Interviewer: The target is the bacterial glycine cleavage system H protein: MNFPATLKYTKSHEWVKVLEGGLVEIGLTDYAQKELGDIVFINLPQPGDSISAGVSFADIESVKAVSDIFSPLTGTVKEINSAIQDSPESINKAPYEAWLIRAEGEIPQGELISAEEYQALLS

The starting minibinder is: QSIFEYYVRSPEAADRGSEYFRTSPEVQREMREYFRERPAALARLLRLSPPFREAFREALRRRAQ

Modelled complex:
């Protein structure tokens, strides 16, 4: 499994990338997509929606499970990746390219862990 | 063949039938078994039939507890 060192992670299996300009990009880790299996649907929020740290902002359906996706930050959704809704299997194929939302807001201390810390959680 | 093969070809039939399988564990198990090896067909049906998608989600959530 791959855990890019340039990303931060949550204990609930989201990756987090802080973009230039301060937007926060969120997706599912390689571990999460492997545990879910073939992904068939994703329910994303809309631009302008409020999200809260530790609260589900989206959910995902695979052939065997429904999983909530939790926000690392409190703030506002700015963009959604509508291409993922049309081709949810992209999350299985390239999880670190398959961003789900970009949002602005505040990340509570302790929400994010390093790639090394995340990998240690999985072992 | 399975009734779910028919639903894949006719989302309108899936719309109408979703209420009946929403409460039947036996039908829900058949649905999960049929689609386990057919993710593309399932993905298409979920986009075309919101009632079927809700029934499918409920079936998965009950199984997961």
């Amino acid at each position: 499994m791959n855990f890019p060192a340039t990303l931060k992670y949550t204990k609930s299996h989201e990756w987090v990338k802080v973009l230039e300009g301060g937007l926060v990009e969120i997706g599912l880790t390689d571990y999460a997509q492997k545990e879910l299996g073939d992904i068939v649907f994703i329910n994303l929020p809309q631009p302008g929606d409020s999200i809260s740290a530790g609260v589900s902002f989206a959910d995902i359906e695979s052939v065997k499970a429904v999983s909530d996706i939790f926000s690392p930050l409190t703030g506002t959704v700015k963009e959604i990746n509508s291409a993922i809704q049309d081709s949810p299997e992209s999350i299985n194929k390239a999880p670190y390219e398959a961003w789900l939302i970009r949002a602005e807001g505040e990340i509570p201390q302790g929400e994010l862990i390093s790639a090394e810390e995340y990998q240690a959680l999985l072992s | 063949q399975s009734i779910f093969e028919y639903y894949v070809r006719s989302p309108e039939a899936a719309d109408r039938g979703s209420e009946y399988f929403r409460t039947s564990p036996e039908v829900q198990r058949e649905m999960r078994e049929y689609f386990r090896e057919r993710p593309a067909a399932l993905a298409r049906l979920l986009r075309l039939s919101p009632p079927f998608r809700e029934a499918f989600r409920e079936a998965l959530r009950r199984r997961a507890q």

How does it sit?

Designer: Its fourth and fifth helices lie across a patch of strands and loops. On helix 4, Pro39 rests against target Asp38, while Leu42, Ala43, Leu46 and Arg47 cover a hydrophobic area made of target Val40, Phe41 and Val63. On helix 5, Arg53 and Arg57 form salt bridges with target Asp59 and Glu61, and Leu60 lies against target Lys64, Ala65 and Val66. All structures and changes in binding here are computed, not measured.

Interviewer: What happens with p.Phe35Met, p.Ala43Leu and p.Leu46Asn together?

Designer: Phe35, on helix 3, grazes target Val63. Ala43 and Leu46 both meet target Val40, and Leu46 also meets target Phe41. The predicted effect is negative, and no reliable pose emerges. Leucine may crowd the space alanine fills, or asparagine may suit the greasy surface poorly, but their effects can't be separated.

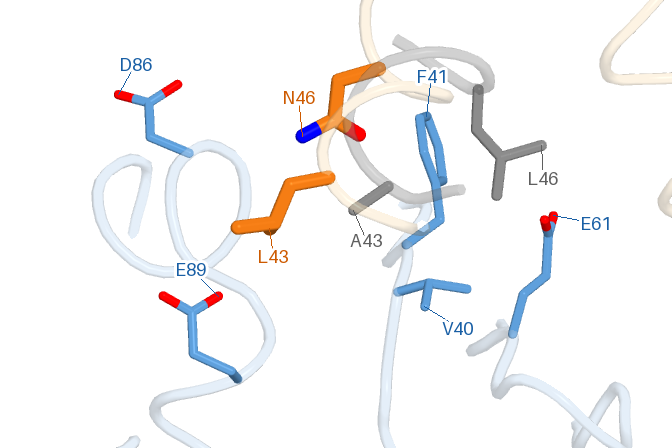
p.Leu46Asn and p.Ala43Leu overlaid on the earlier pose near target Val40 and Phe41, with old side chains gray, new ones orange and target residues blue. Dashes in these pictures mark polar contacts in a single prediction; only those that persist from model to model count as bonds in the text.

Interviewer: And p.Arg32Phe?

Designer: Arg32, on helix 3, has no lasting contact with the target. The mutation is predicted to be helpful, so this becomes the working design. Phe32 brushes target Val63 and may extend the hydrophobic cover there, though so light a touch is a thin explanation.

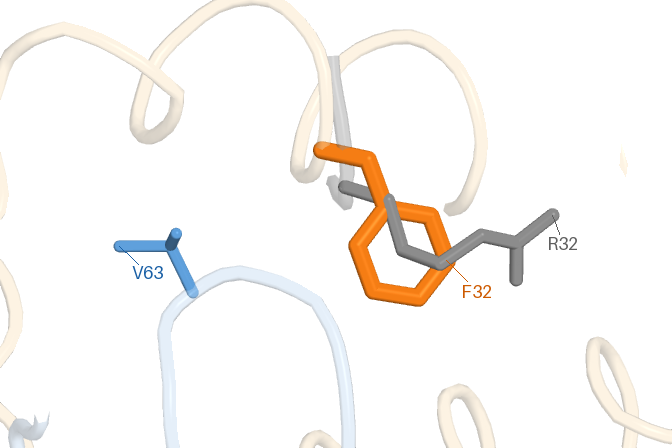
p.Arg32Phe with target Val63.

Interviewer: What about p.Phe56Tyr?

Designer: Phe56, on helix 5, lightly touches target Val40, Glu61, Ser62 and Val63. The design ranks about level with the working design and isn't kept. Tyrosine's hydroxyl hydrogen-bonds to the backbone of target Ser62 and Val63, perhaps only repaying the cost of leaving water.

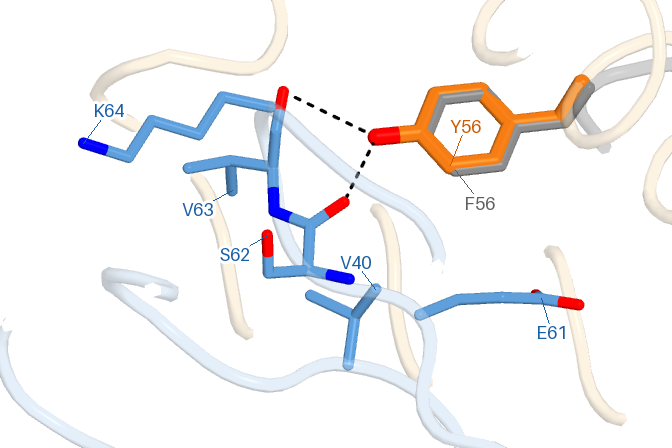
p.Phe56Tyr with target Glu61, Ser62 and Val63.

Interviewer: How do p.Phe32Glu, p.Arg36Gln and p.Arg47Glu fare?

Designer: Phe32 and Arg36 skim target Val63. Arg47 leans on target Phe41 and here hydrogen-bonds to the backbone of target Asp86. The set is predicted to be very damaging, leaving the pose uncertain. It removes the helpful phenylalanine and brings negative charge toward an acidic surface, and either could matter.

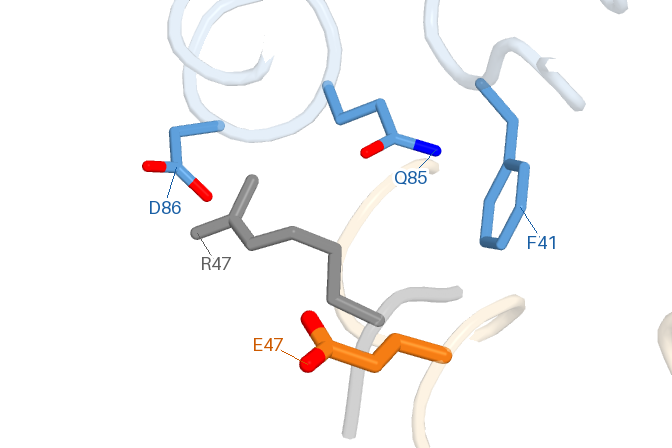
p.Arg47Glu with target Phe41, Gln85 and Asp86.

Interviewer: What does p.Glu33Asp do?

Designer: Glu33, on helix 3, makes no steady contact with the target. Shortening it is predicted to be harmless but brings no gain, so the working design stands. Aspartate keeps the charge and likewise stays clear of the target.

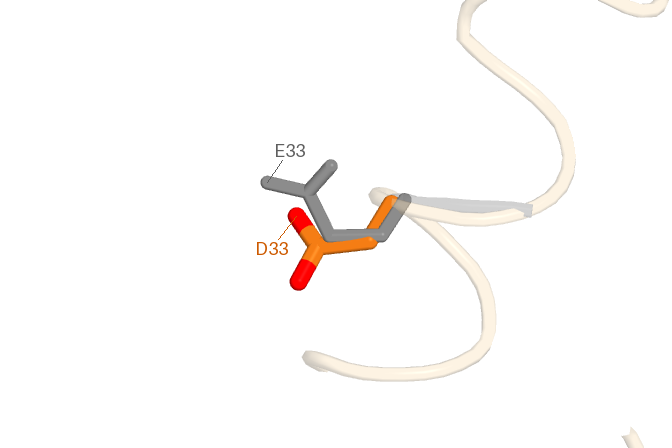
p.Glu33Asp, with no target residue near enough to draw.

Interviewer: And p.Arg53Phe?

Designer: In the working design, Arg53 lies against target Phe41 and forms a salt bridge with target Glu61. The variant ranks far lower and has no dependable pose. A ring could plausibly pack against Phe41, but it can't supply the charge that pairs with Glu61.

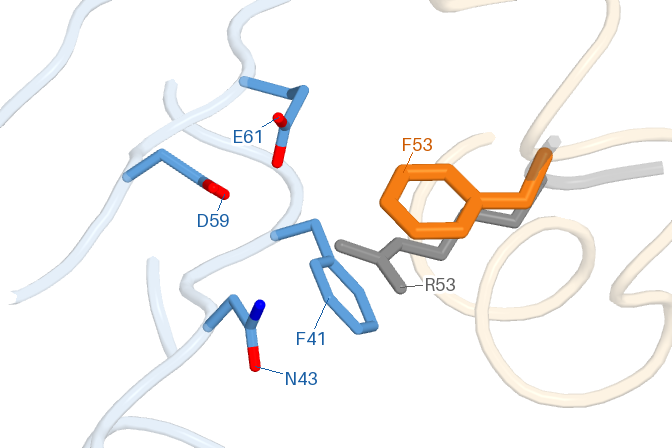
p.Arg53Phe with target Phe41, Asn43, Asp59 and Glu61.

Interviewer: Take p.Ala43Trp, p.Leu46Ile, p.Arg57Glu and p.Arg63Tyr.

Designer: Ala43 and Leu46 cover target Val40, Arg57 pairs with target Asp59 and Glu61, and Arg63 just reaches target Lys64. This design is far inferior by the score, with no trustworthy placement. Glutamate would be expected to repel those acids, and tryptophan may be too bulky, but neither is tested alone.

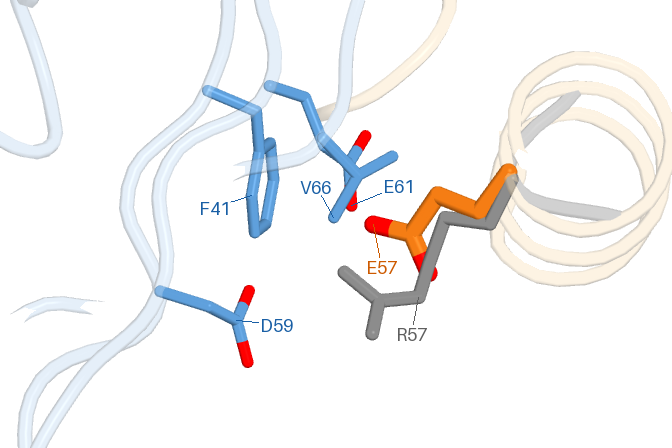
p.Arg57Glu overlaid on the earlier pose near target Asp59, Glu61 and Val66.

Interviewer: What of p.Glu37Asp, p.Ser49Ala and p.Pro51Asn?

Designer: Glu37 and Ser49 sit in loops and Pro51 in helix 5, none in steady contact with the target. The predicted effect is positive, and all three enter the working design. The new residues make no steady contact either, but the binder's Arg61 gains a salt bridge with target Asp68. Helix 5 may settle differently, though no single mutation can be credited.

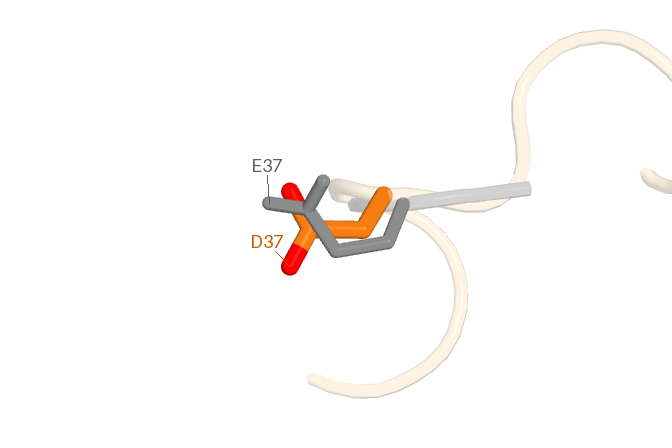
p.Glu37Asp, with no target residue within drawing range.

Interviewer: And p.Phe35Met with p.Pro39Glu and p.Arg57Ile?

Designer: Phe35 grazes target Val63, Pro39 meets target Asp38, and Arg57 bridges target Asp59 and Glu61. Together the mutations are predicted to be severely harmful, and the pose is unresolved. Isoleucine can't form those salt bridges, and glutamate would put an acid beside an acid. Both are plausible causes.

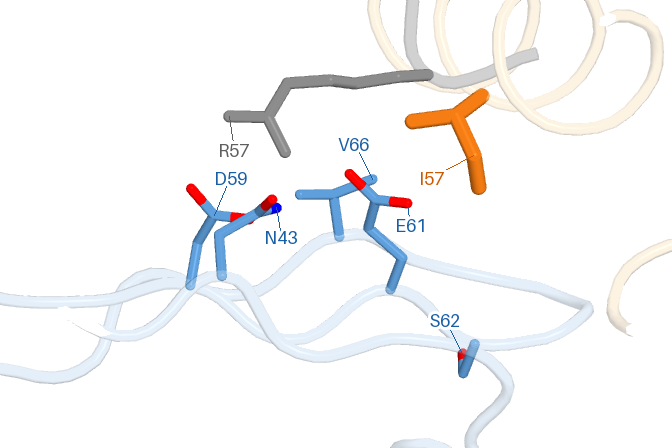
p.Arg57Ile with target Asp59, Glu61 and Val66.

Interviewer: Suppose p.Gly17Ala joins p.Glu33Asp and p.Phe56Tyr.

Designer: Gly17, on helix 2, and Glu33 have no steady target contacts, while Phe56 skims target Glu61, Ser62 and Val63. The combination ranks higher and becomes the working design. Tyr56 hydrogen-bonds to the backbone of target Val63. Elsewhere, the binder's Arg47 gains packing against target Phe41, Arg63 bonds to the backbone of target Lys64, and Arg61 loses target Asp68. Alanine may steady helix 2, but although the other two mutations were neutral singly, that was in an earlier design, so the credit stays with the set.

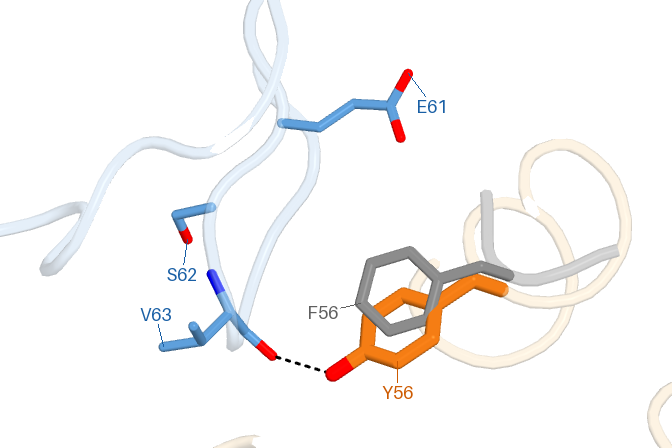
p.Phe56Tyr with target Glu61, Ser62 and Val63.

Interviewer: How about p.Pro39Arg, p.Leu42Met and p.Leu46Glu?

Designer: All lie on helix 4, with Pro39 against target Asp38, Leu42 against target Val40 and Val63, and Leu46 against target Val40 and Phe41. The predicted effect is strongly negative, without a credible pose. Burying glutamate on a hydrophobic patch could be costly, as could disturbing Pro39 or Leu42.

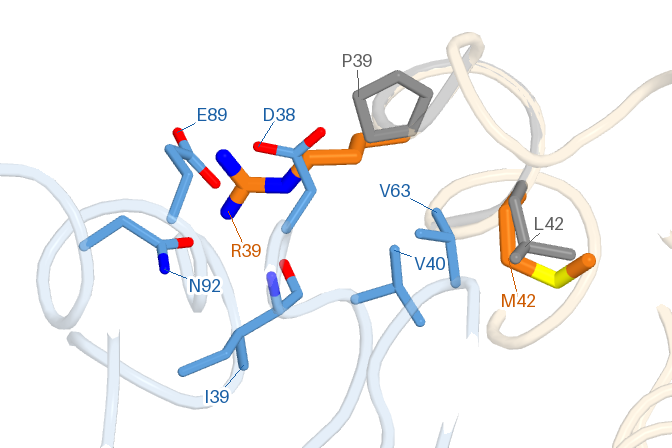
p.Pro39Arg and p.Leu42Met overlaid on the earlier pose near target Asp38, Val40 and Val63.

Interviewer: And p.Pro39Leu, p.Arg53Leu and p.Arg63Asn?

Designer: Pro39 touches target Asp38, and Arg63 bonds to the backbone of target Lys64. Arg53 contacts target Phe41 and Glu61 and now hydrogen-bonds to target Asn43. The design ranks much lower and can't be placed with confidence. Losing Arg53 may be enough, given the phenylalanine result, though the other mutations could contribute.

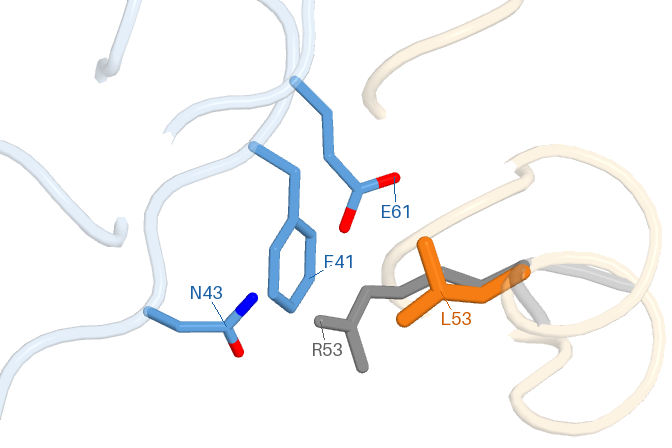
p.Arg53Leu overlaid on the earlier pose near target Phe41, Asn43 and Glu61.

Interviewer: What does p.Arg47Asn do alone?

Designer: Arg47 rests on target Phe41. The mutation is predicted to be harmful. Asn47 still packs against that ring, so the contacts don't explain the drop. Positive charge may simply suit this acidic target.

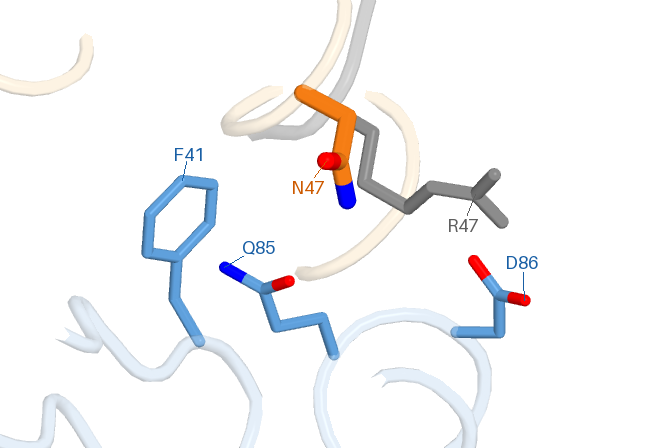
p.Arg47Asn with target Phe41, Gln85 and Asp86.

Interviewer: And p.Arg36Leu?

Designer: Arg36, on helix 3, only brushes target Asp38 and Val63. Leucine is predicted to be tolerated, with no advantage, and isn't adopted. It makes the same faint contacts, suggesting that the charge matters little here.

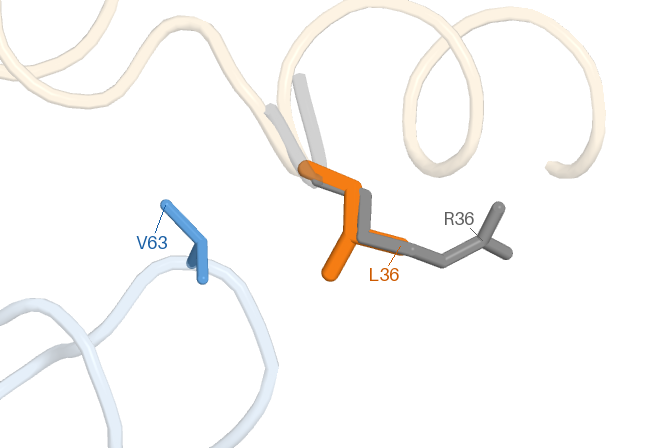
p.Arg36Leu with target Val63.

Interviewer: What if p.Arg36Leu comes with p.Ser10Asn, p.Val27Ala and p.Leu46Gly?

Designer: Ser10, in a loop, and Val27, on helix 3, lack steady target contacts. Arg36 has those faint ones, and Leu46 covers target Val40 and Phe41. The set is predicted to be advantageous and becomes the working design. Leu36 now packs against target Lys64, while Gly46 scarcely reaches target Phe41. The binder's Arg61 gains salt bridges with target Asp59 and Asp68, Arg47 loses its packing on target Phe41, and Arg53 loses its packing on target Glu61 but keeps the salt bridge. Removing bulk may let the binder shift, though no mutation is isolated. Leu46 is evidently dispensable in this setting, so its loss alone may not explain the earlier setbacks.

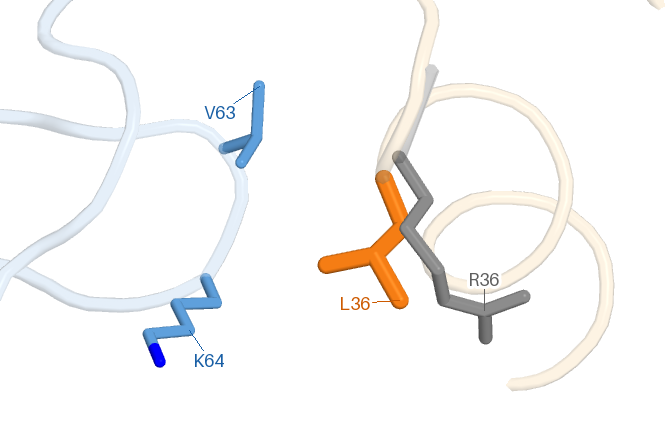
p.Arg36Leu with target Val63 and Lys64.

Interviewer: What about p.Arg53Met?

Designer: Arg53 packs against target Phe41, hydrogen-bonds to target Asn43 and pairs with target Glu61. By the score, methionine is far inferior, and no convincing pose remains. It is long and flexible like arginine but lacks the charged, hydrogen-bonding tip, which is probably what this position needs.

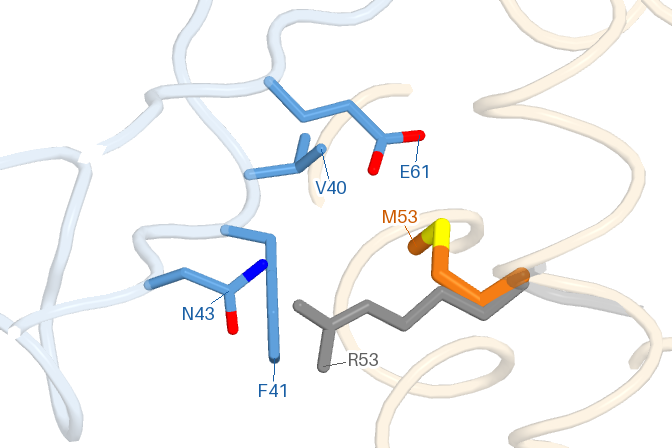
p.Arg53Met with target Phe41, Asn43 and Glu61.

Interviewer: Which design is best overall?

Designer: The one carrying p.Ser10Asn, p.Gly17Ala, p.Val27Ala, p.Arg32Phe, p.Glu33Asp, p.Arg36Leu, p.Glu37Asp, p.Leu46Gly, p.Ser49Ala, p.Pro51Asn and p.Phe56Tyr. It ranks far higher than the start, with a confidently predicted interface: QSIFEYYVRNPEAADRASEYFRTSPEAQREMFDYFLDRPAALARLGRLAPNFREAYREALRRRAQ

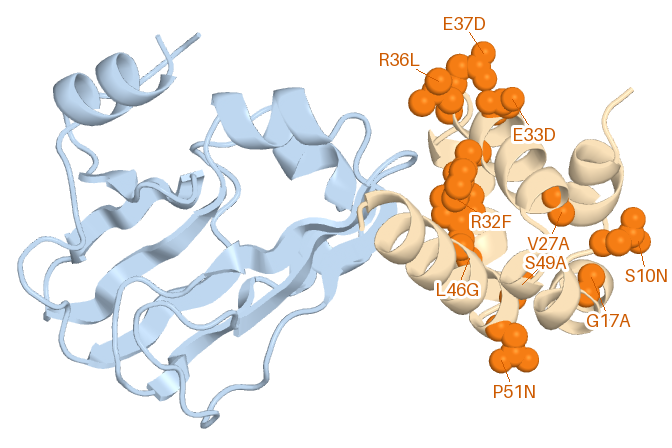
The whole final complex, with the target pale blue, the binder pale orange and side chains that differ from the start as orange spheres.

Interviewer: So what does this target want from a binder?

Designer: The predictions favor arginines on helix 5 facing target Asp59, Glu61 and Asp68. Arg53 has the firmest evidence, while Arg57 is only replaced in combinations and Arg61 never is. They also favor nonpolar packing, with Pro39 on target Asp38, Leu42 and a small Ala43 on target Val40, and Leu36 and Leu60 around target Lys64. Tyr56 and Arg63 supply hydrogen bonds to the backbone of that same target loop, though tyrosine alone brings no gain. Phenylalanine beats arginine at binder position 32, arginine beats asparagine at 47, and 46 can be as small as glycine.

The predictions argue most clearly against hydrophobic replacements for Arg53. More tentatively, since the evidence comes from combined mutations, they disfavor bulk at 43, replacing Pro39 or Arg57, and new acidic side chains facing the target.